# An antibody Fv against bacterial single-stranded DNA-binding protein

The target is bacterial single-stranded DNA-binding protein, which coats exposed DNA during replication and repair. The site spans several strands, their connecting loops and a short stretch of helix.

Target sequence: MQKGSVNKVVLIGHLGGNPESRFTPSGAAVANFTLATNESWKDSNGEIQDKTEWHRCVMFGKSAELAGDLLKKGQLIYTEGKLQTRNWEDNNGVKRYTTEVVCEQFTMLGRKMESNNSPSQPMNQQNAGPSTEEIDDDLPF

Starting Fv: VH: QVQLVQSGAEVKKPGSSVKVSCKASGGFSSNVGVSWVRQAPGQGLEWMGGIGIYTGRTNYAQKFQGRVTITADESSAYMELSSLRSEDTAVYYCATEDGKIFTNSLAYWGQGTLVTVSS VL: DIQMTQSPSTLSASVGDRVTITCRASQNIDDELAWYQQKPGKAPNLLIYKASNLQTGVPSRFSGSGSGTEFTLTISSLQPDDLATYYCQQGYDLYTFGQGTKVEVK

Here is the predicted structure of the unmutated complex.
């Protein structure tokens, strides 16, 4: 039920790594992954500038199982969800905050990568900033 | 907002089994698991095990492995404890996670079911 | 099994006092700790999840802190409605509860 506000995130981006699949102590499924979104523009000097934003994504239940089964590093997806922020305390007692996208669904975009594609493509995702599970170091499962 | 309603109190003899039910009004979210927690008279809380609603995956505390069976469907969960002894006299609770955020905690609890084991 | 030890076992305090309850884990559990309140004859009620996050509907006088192996629940100004037994619970490897802390009013 909406209470006169909107919390909605829509992303199209590439996975930074394979989803990390886990289960809660009760047995519920959870999946974590990162998505990269890219932006380019020309600055006032005519030089091309690039920016990659990394989004921490989490899914639960059926969507989490599907993500773990179907998604791989580099896969382009559409996803919808909402922002959630939690706090935690680091080793020095300092309060920290982590914001995640709680994804409610996803759709794979583009062609299947492994069925008919044999050419070695240069994987320029090295320029897209960090793509490891260390981005999710505040998810202790 | 989940309301969990459990089956009524039971009196059992040693050596028998008991099956306690837990119904979620409006059904369980596929995002959660259901846990069972018991509390003997005057004692603390003791986690027994749980089941993921969508996954069907079960986890049991070592103490209860072999005696407890937990099952569930979309609207109800069940805990069966076999080979009952007098020390199994307790209130048995079902509980679930939130389902909208990941917490590894039990946000919603049933009212409890007293099981008395006596000769 | 990860063991959770609470202290004190029983605590007496006056209305308005600051109350602190401690929970110690037998190994590192990161921030995977929850606090529950239980009144006699009632089911437990979740207060704090992930060490420091207040559950919806819980009064702001409750707060949690800690990480690793040492955690605290603080009630900044004890109210009569806070008379209860409090439990910690780890969720790092299965679930395990502490033995409980009974809070009484002088």
């Amino acid at each position: 039920m909406q209470k006169g506000s909107v919390n909605k995130v829509v992303l199209i981006g590439h996975l930074g790594g394979n989803p990390e699949s886990r289960f809660t102590p009760s047995g519920a499924a959870v999946a974590n992954f990162t998505l990269a979104t890219n932006e380019s523009w020309k600055d006032s000097n005519g030089e091309i500038q690039d920016k990659t934003e990394w989004h921490r994504c989490v899914m639960f239940g059926k969507s989490a199982e599907l993500a773990g089964d179907l998604l791989k590093k580099g896969q382009l997806i559409y996803t919808e969800g909402k922002l959630q922020t939690r706090n935690w305390e680091d080793n020095n007692g300092v309060k920290r905050y982590t914001t995640e996208v709680v994804c409610e669904q996803f759709t794979m975009l583009g062609r299947k990568m492994e069925s008919n594609n044999s050419p070695s493509q240069p994987m320029n995702q090295q320029n897209a900033g960090p793509s490891t599970e260390e981005i999710d170091d505040d998810l202790p499962f | 907002q989940v309301q969990l309603v459990q089956s009524g109190a039971e009196v059992k003899k040693p050596g028998s089994s008991v099956k306690v039910s837990c119904k979620a009004s409006g059904g369980f979210s596929s995002n959660v698991g259901v846990s069972w927690v018991r509390q003997a008279p005057g004692q603390g809380l003791e986690w027994m095990g749980g089941i993921g609603i969508y996954t069907g995956r079960t986890n049991y505390a070592q103490k209860f492995q072999g005696r407890v069976t937990i099952t569930a469907d979309e609207s109800s969960a069940y805990m069966e404890l076999s080979s009952l002894r007098s020390e199994d006299t307790a209130v048995y609770y079902c509980a679930t996670e939130d389902g909208k955020i990941f917490t590894n905690s039990l946000a919603y609890w049933g009212q409890g079911t007293l099981v008395t084991v006596s000769s | 099994d990860i063991q959770m030890t609470q202290s004190p076992s029983t605590l007496s305090a006056s209305v308005g006092d600051r109350v602190t309850i401690t929970c110690r884990a037998s190994q590192n559990i990161d921030d995977e700790l929850a606090w529950y309140q239980q009144k006699p004859g009632k089911a437990p009620n979740l207060l704090i999840y992930k060490a420091s996050n207040l559950q919806t509907g819980v009064p702001s006088r409750f707060s949690g802190s800690g990480s690793g192996t040492e955690f605290t629940l603080t009630i900044s100004s004890l109210q009569p409605d806070d008379l209860a037994t409090y439990y910690c619970q780890q969720g790092y490897d299965l679930y395990t509860f502490g033995q409980g802390t009974k809070v009484e009013v002088k």

Numbering runs sequentially along each chain, without an antibody numbering scheme. Every structure and every effect on binding here is a computed prediction, and none is measured.

At the start, heavy-chain S35, I51, G52, T55, N59 and E97 hydrogen-bond to the target's T24–G27 turn, while heavy-chain F102 rests against target V30 and F60. The light chain reaches target P25, N87 and E89. Each step modifies the working design, meaning the best one so far.

## Step 1: light-chain D31H

In the prediction, light-chain D31H appears to improve binding. The aspartate in CDR-L1 only grazes target W88, whereas histidine lies against it and hydrogen-bonds to the backbone of target E89. A polar ring plausibly suits this aromatic patch better than a small acid does. H31 joins the working design.

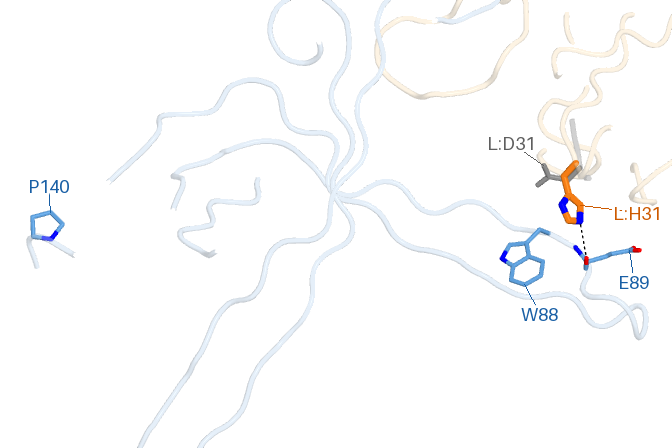
Light-chain D31H, with the old side chain gray, the new one orange, and target W88 and E89 blue. Throughout, dashed lines are the polar contacts of just the one model drawn; some don't hold up in repeat predictions, and the text doesn't count them.

## Step 2: heavy-chain I51Q + E97L + F102L

The short version for I51Q + E97L + F102L: likely worse binding. Heavy-chain Q51 keeps the backbone bond to target S26, and heavy-chain L102 still meets target V30 and F60. Leucine at 97, however, cannot make glutamate's hydrogen bonds to target T24 and S26, a possible cause that this step does not isolate. The set is dropped.

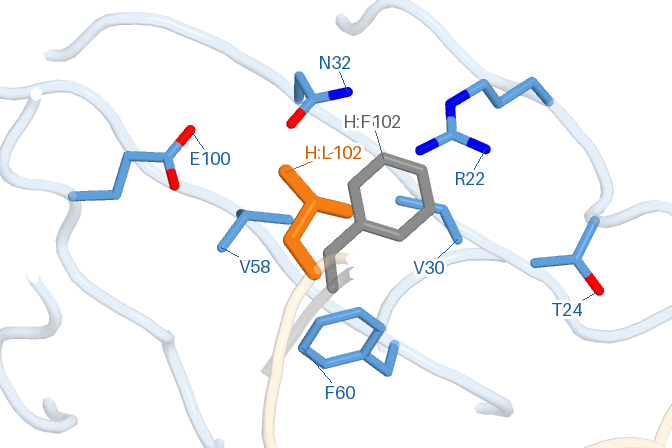
Heavy-chain F102L near target V30, V58 and F60.

## Step 3: heavy-chain S35Y

Predicted binding after S35Y is far worse than that of the working design. Serine hydrogen-bonds to target S26; with tyrosine, the Fv cannot be placed reliably. There is probably no room for a ring so close to the turn, and serine stays.

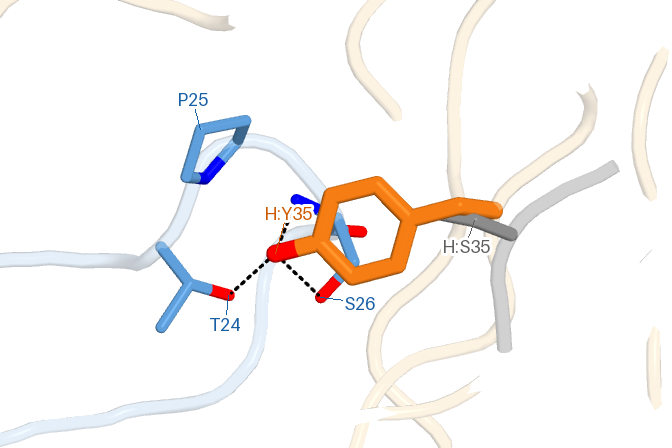
Heavy-chain S35Y beside target T24, P25 and S26.

## Step 4: heavy-chain G99Y + F102S + light-chain Y95T

What G99Y + F102S + Y95T does to modelled binding is weaken it. Heavy-chain Y99 gains contact with target F60, and light-chain T95 still touches target P25. Serine at heavy-chain 102 gives up the ring's contacts with target T24, V30 and F60, perhaps outweighing that gain. None is kept.

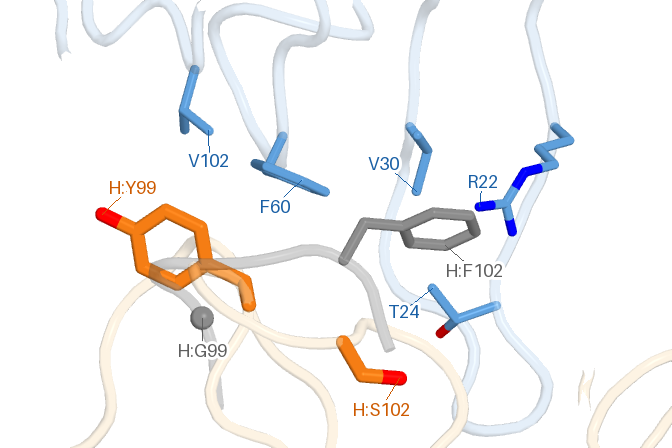
Heavy-chain F102S + G99Y near target T24, V30 and F60.

## Step 5: heavy-chain G52V + Y54K + T55V

G52V + Y54K + T55V severely compromises predicted affinity and is discarded. The original CDR-H2 residues bond to the backbone of target S26 and G27 and lean on target K62 and E65. The variant has no dependable placement, so crowding by valine at 52 is only a guess.

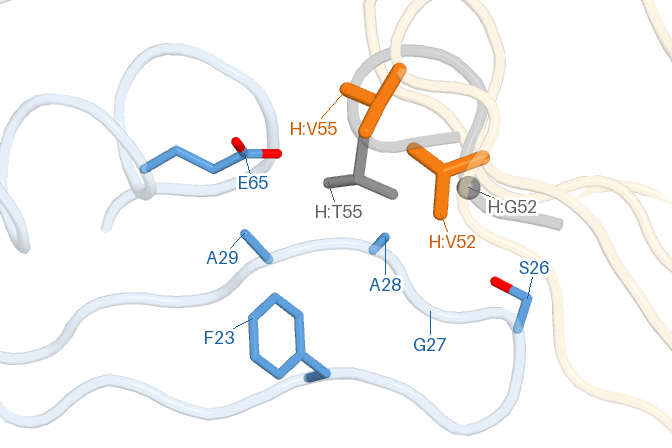
Heavy-chain G52V + T55V near target F23, S26 and G27.

## Step 6: heavy-chain I101V

I101V appears to have essentially no effect on computed binding. Both side chains rest on target Q84, suggesting that isoleucine's extra carbon adds little. The working design keeps isoleucine.

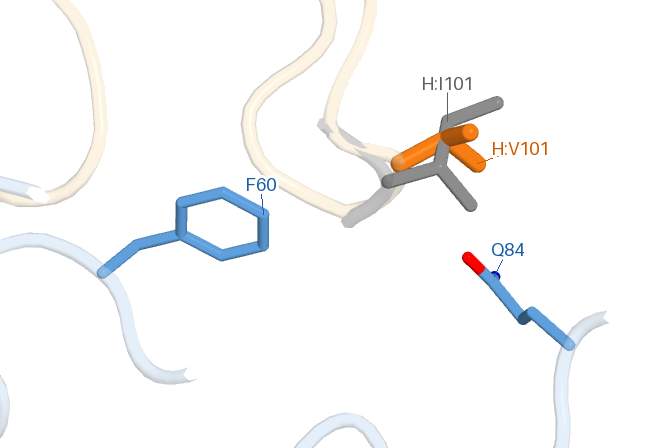
Heavy-chain I101V beside target F60 and Q84.

## Step 7: heavy-chain N59S + light-chain K50R + N53R

The verdict on N59S + K50R + N53R: likely much worse binding. Heavy-chain S59 preserves the bond to the backbone of target P25. Light-chain R53 loses asparagine's hydrogen bonds to target N87, and light-chain R50 brings positive charge near target R86. Lost bonds and repulsion may both contribute, and the set is dropped.

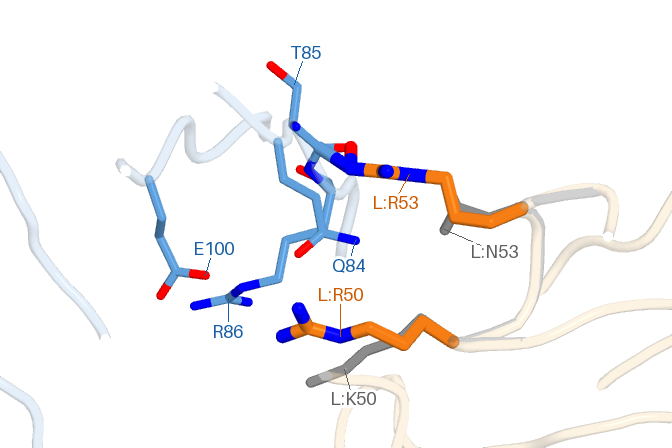
Light-chain N53R + K50R near target T85 and R86, with the old binder laid onto the new pose.

## Step 8: heavy-chain Y54H

Expected binding after Y54H is on par with that of the working design. Either ring lies against K62 and E65 on the target helix. Histidine adds a hydrogen bond to E65 without a net gain, and tyrosine stays.

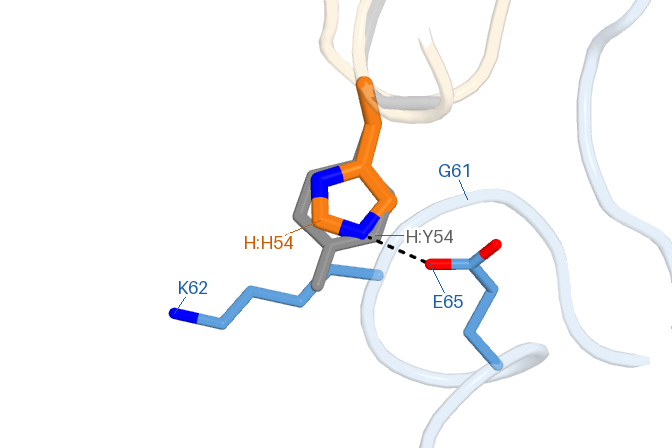
Heavy-chain Y54H beside target K62 and E65.

## Step 9: heavy-chain I51T + T55S + I101K + N104F

What I51T + T55S + I101K + N104F does to predicted binding is strengthen it. Asparagine at 104 only skims the turn, but phenylalanine spreads across target R22, F23, T24, P25 and V30. Heavy-chain T51 and S55 retain the bonds to the target backbone, while K101 makes looser contact with target Q84. Elsewhere, light-chain E32 gains a salt bridge to target R22.

Burying the new ring is an attractive explanation, though it is not tested alone. All four replacements are carried forward.

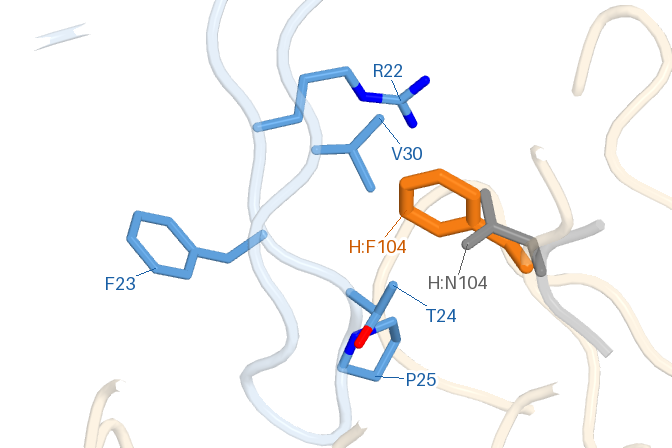
Heavy-chain N104F among target R22, F23, T24, P25 and V30.

## Step 10: heavy-chain S55A + light-chain G91D + L94F

S55A + G91D + L94F sharply reduces predicted affinity. Lacking a hydroxyl, heavy-chain A55 loses the bond to the backbone of target G27 and sits against the helix instead. The bond between heavy-chain S35 and target S26 also disappears, suggesting a disturbed hold on the turn. Both light-chain positions remain marginal contacts, and nothing is kept.

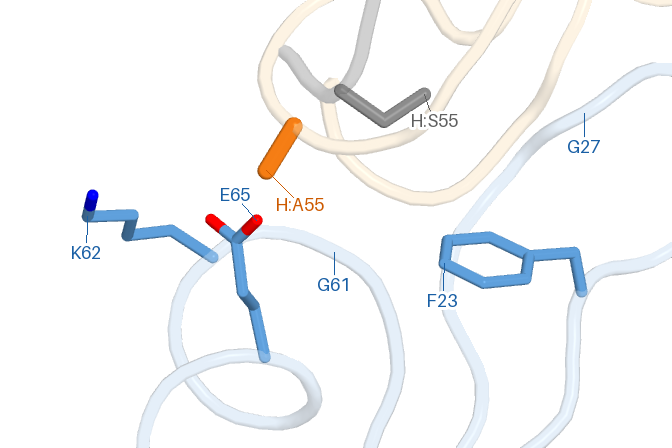
Heavy-chain S55A with target F23, G27, K62 and E65.

## Step 11: heavy-chain S30Q + light-chain Q55H + L94A

S30Q + Q55H + L94A appears to improve computed binding, and all three enter the working design. The contacts do not explain why. Before and after, heavy-chain 30 only brushes target G61 and K62, light-chain 94 grazes target P25, and light-chain 55 has no lasting contact.

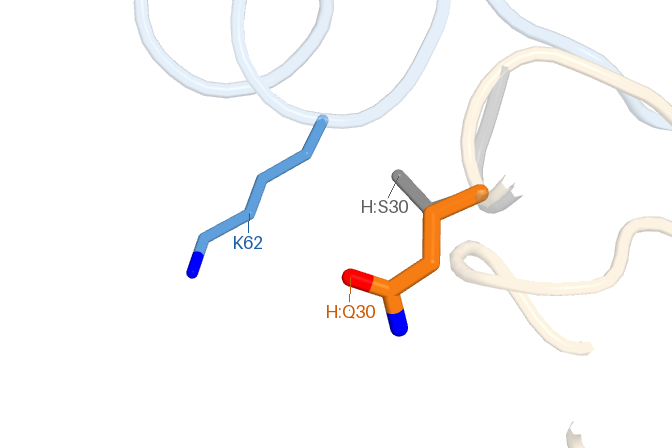
Heavy-chain S30Q near target K62.

## Step 12: heavy-chain G50A + L106M + light-chain Y95E

The short version for G50A + L106M + Y95E: likely far worse binding. Heavy-chain A50 presses on target S26, which loses its bond to heavy-chain S35 and its faint contact with heavy-chain 106. Light-chain E95 still meets target P25, but puts a charge where a ring was. Crowding or that charge could be responsible; the set is rejected.

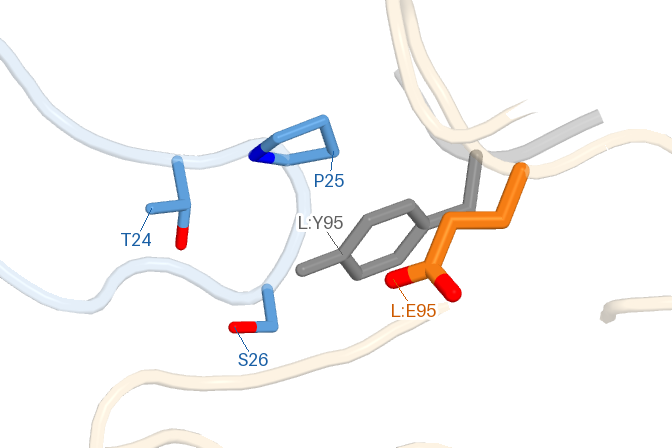
Light-chain Y95E beside target T24, P25 and S26.

## Step 13: heavy-chain E97S + light-chain N53L + A94S + Y95W

Modelled binding after E97S + N53L + A94S + Y95W falls far below that of the working design. Heavy-chain 97 loses its hydrogen bonds to target T24 and S26, and light-chain 53 loses those to target N87. Light-chain W95 covers target P25 and S26, while S94 remains peripheral. Stripping polar anchors from both chains probably matters, and none of these replacements is retained.

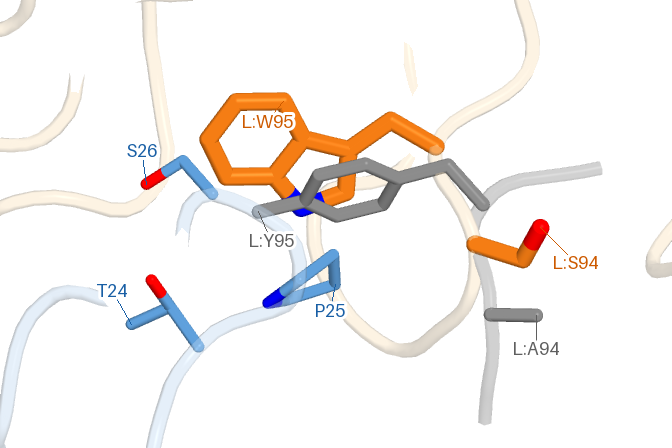
Light-chain Y95W + A94S near target T24, P25 and S26.

## Step 14: heavy-chain G33A + S55F + F102L

The predicted effect of G33A + S55F + F102L is to weaken binding greatly, so the set is dropped. Beforehand, heavy-chain G33 sits close to target S26, S55 bonds to the backbone of target G27, and F102 only grazes target F60. Added bulk may obstruct the turn, but the new complex is too uncertain to show it.

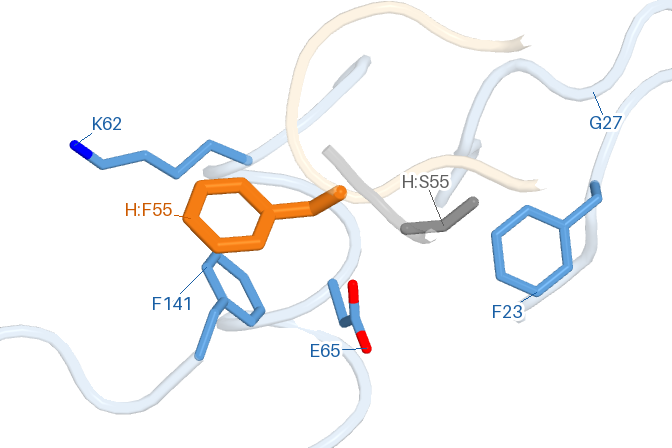
Heavy-chain S55F with target F23, G27, K62 and E65.

## Step 15: heavy-chain N31I + G52A + F102L + light-chain H31D

N31I + G52A + F102L + H31D badly compromises expected affinity. Heavy-chain I31 loses contact with target F60 and G61, A52 now pushes against target G27, and L102 meets target V58. Light-chain D31 trades the contacts with target W88 and E89 for a salt bridge to target R86. Reversing step 1 plausibly accounts for part of the loss. The working design stands.

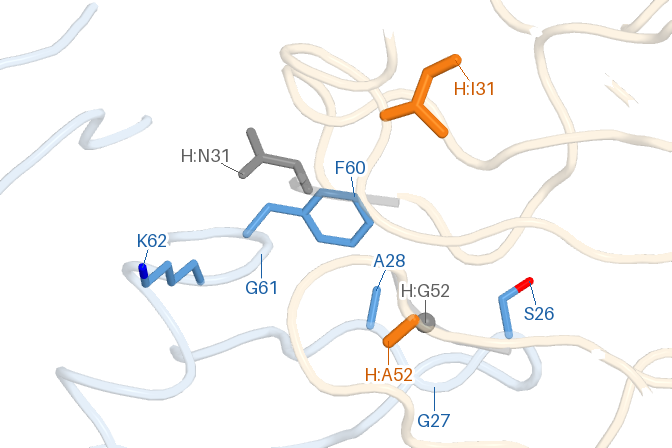
Heavy-chain G52A + N31I near target S26, G27, F60 and G61.

## Step 16: heavy-chain K100E + F104I + L106F + light-chain Y95G

K100E + F104I + L106F + Y95G appears to impair predicted binding. Heavy-chain E100 gains a salt bridge to target K82, and position 106 stays marginal. However, heavy-chain I104 retains only target P25 from phenylalanine's broad footprint, and light-chain G95 scarcely reaches that proline. Losing these rings may outweigh the new charge pair, and the set is discarded.

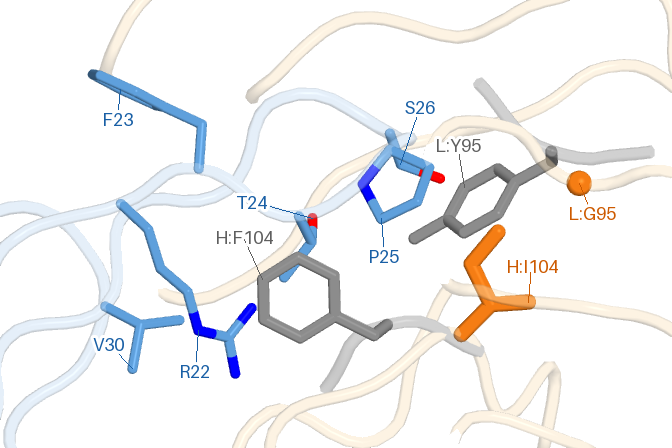
Heavy-chain F104I + light-chain Y95G around target R22–S26 and V30.

## Step 17: heavy-chain G33S + Y54H + F102N + light-chain S52R

In brief, G33S + Y54H + F102N + S52R is predicted to bind far worse and is not kept. New contacts do form: heavy-chain S33 bonds to target S26, heavy-chain N102 bonds to target E100, and light-chain R52 pairs with target E89. Heavy-chain H54 stays on the helix.

Yet the arginine also approaches positive target K95, and heavy-chain S35 and E97 lose their bonds to target S26 and T24, respectively. The new interactions seem a poor exchange for the established ones.

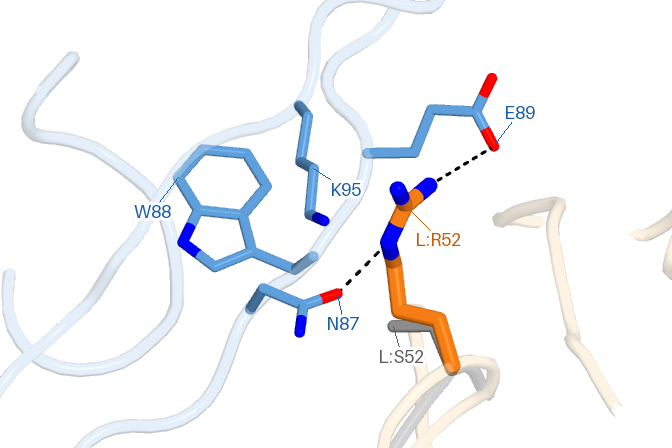
Light-chain S52R with target N87, W88, E89 and K95.

## The resulting design

The best design comes from step 11 and is predicted to bind far better than the start. It carries heavy-chain S30Q + I51T + T55S + I101K + N104F and light-chain D31H + Q55H + L94A.

Final Fv: VH: QVQLVQSGAEVKKPGSSVKVSCKASGGFSQNVGVSWVRQAPGQGLEWMGGTGIYSGRTNYAQKFQGRVTITADESSAYMELSSLRSEDTAVYYCATEDGKKFTFSLAYWGQGTLVTVSS VL: DIQMTQSPSTLSASVGDRVTITCRASQNIDHELAWYQQKPGKAPNLLIYKASNLHTGVPSRFSGSGSGTEFTLTISSLQPDDLATYYCQQGYDAYTFGQGTKVEVK

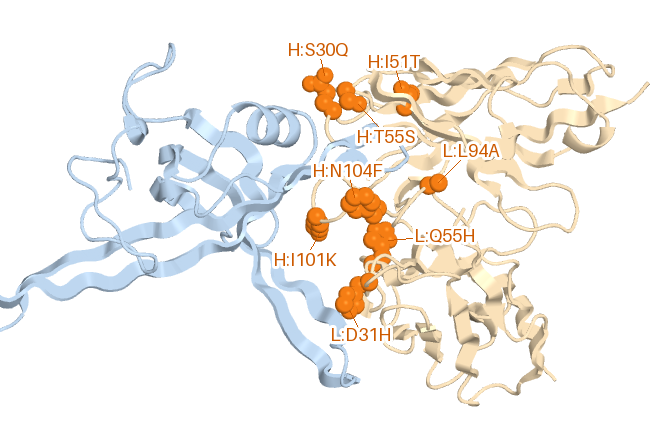
The whole final complex, with the target pale blue, the binder pale orange and side chains that differ from the start as orange spheres.

## What this target wants from a binder

The predictions favor a snug, polar cradle for the target's T24–G27 turn. Heavy-chain S35, S55, N59 and E97 supply side-chain hydrogen bonds, while positions 51 and 52 use their backbones. Around this cradle they favor aromatic rings: heavy-chain F104 across target R22–P25 and V30, with heavy-chain W47 and light-chain Y95 against target P25. Heavy-chain N31 and T103 cover target F60, and either tyrosine or histidine serves at heavy-chain 54 against the helix.

On the light chain, the predictions favor histidine at 31 against target W88, glutamate at 32 opposite target R22, and the neutral hydrogen-bonding S52 and N53 at target N87.

They argue against bulk at heavy-chain 35, and every variant seen to lose that serine's bond to target S26 fares worse. With less certainty, because the replacements come in groups, they also disfavor enlarging heavy-chain G33, G50 or G52, replacing heavy-chain E97 or F102, removing the hydroxyl at heavy-chain 55, and placing arginine near target R86 or K95.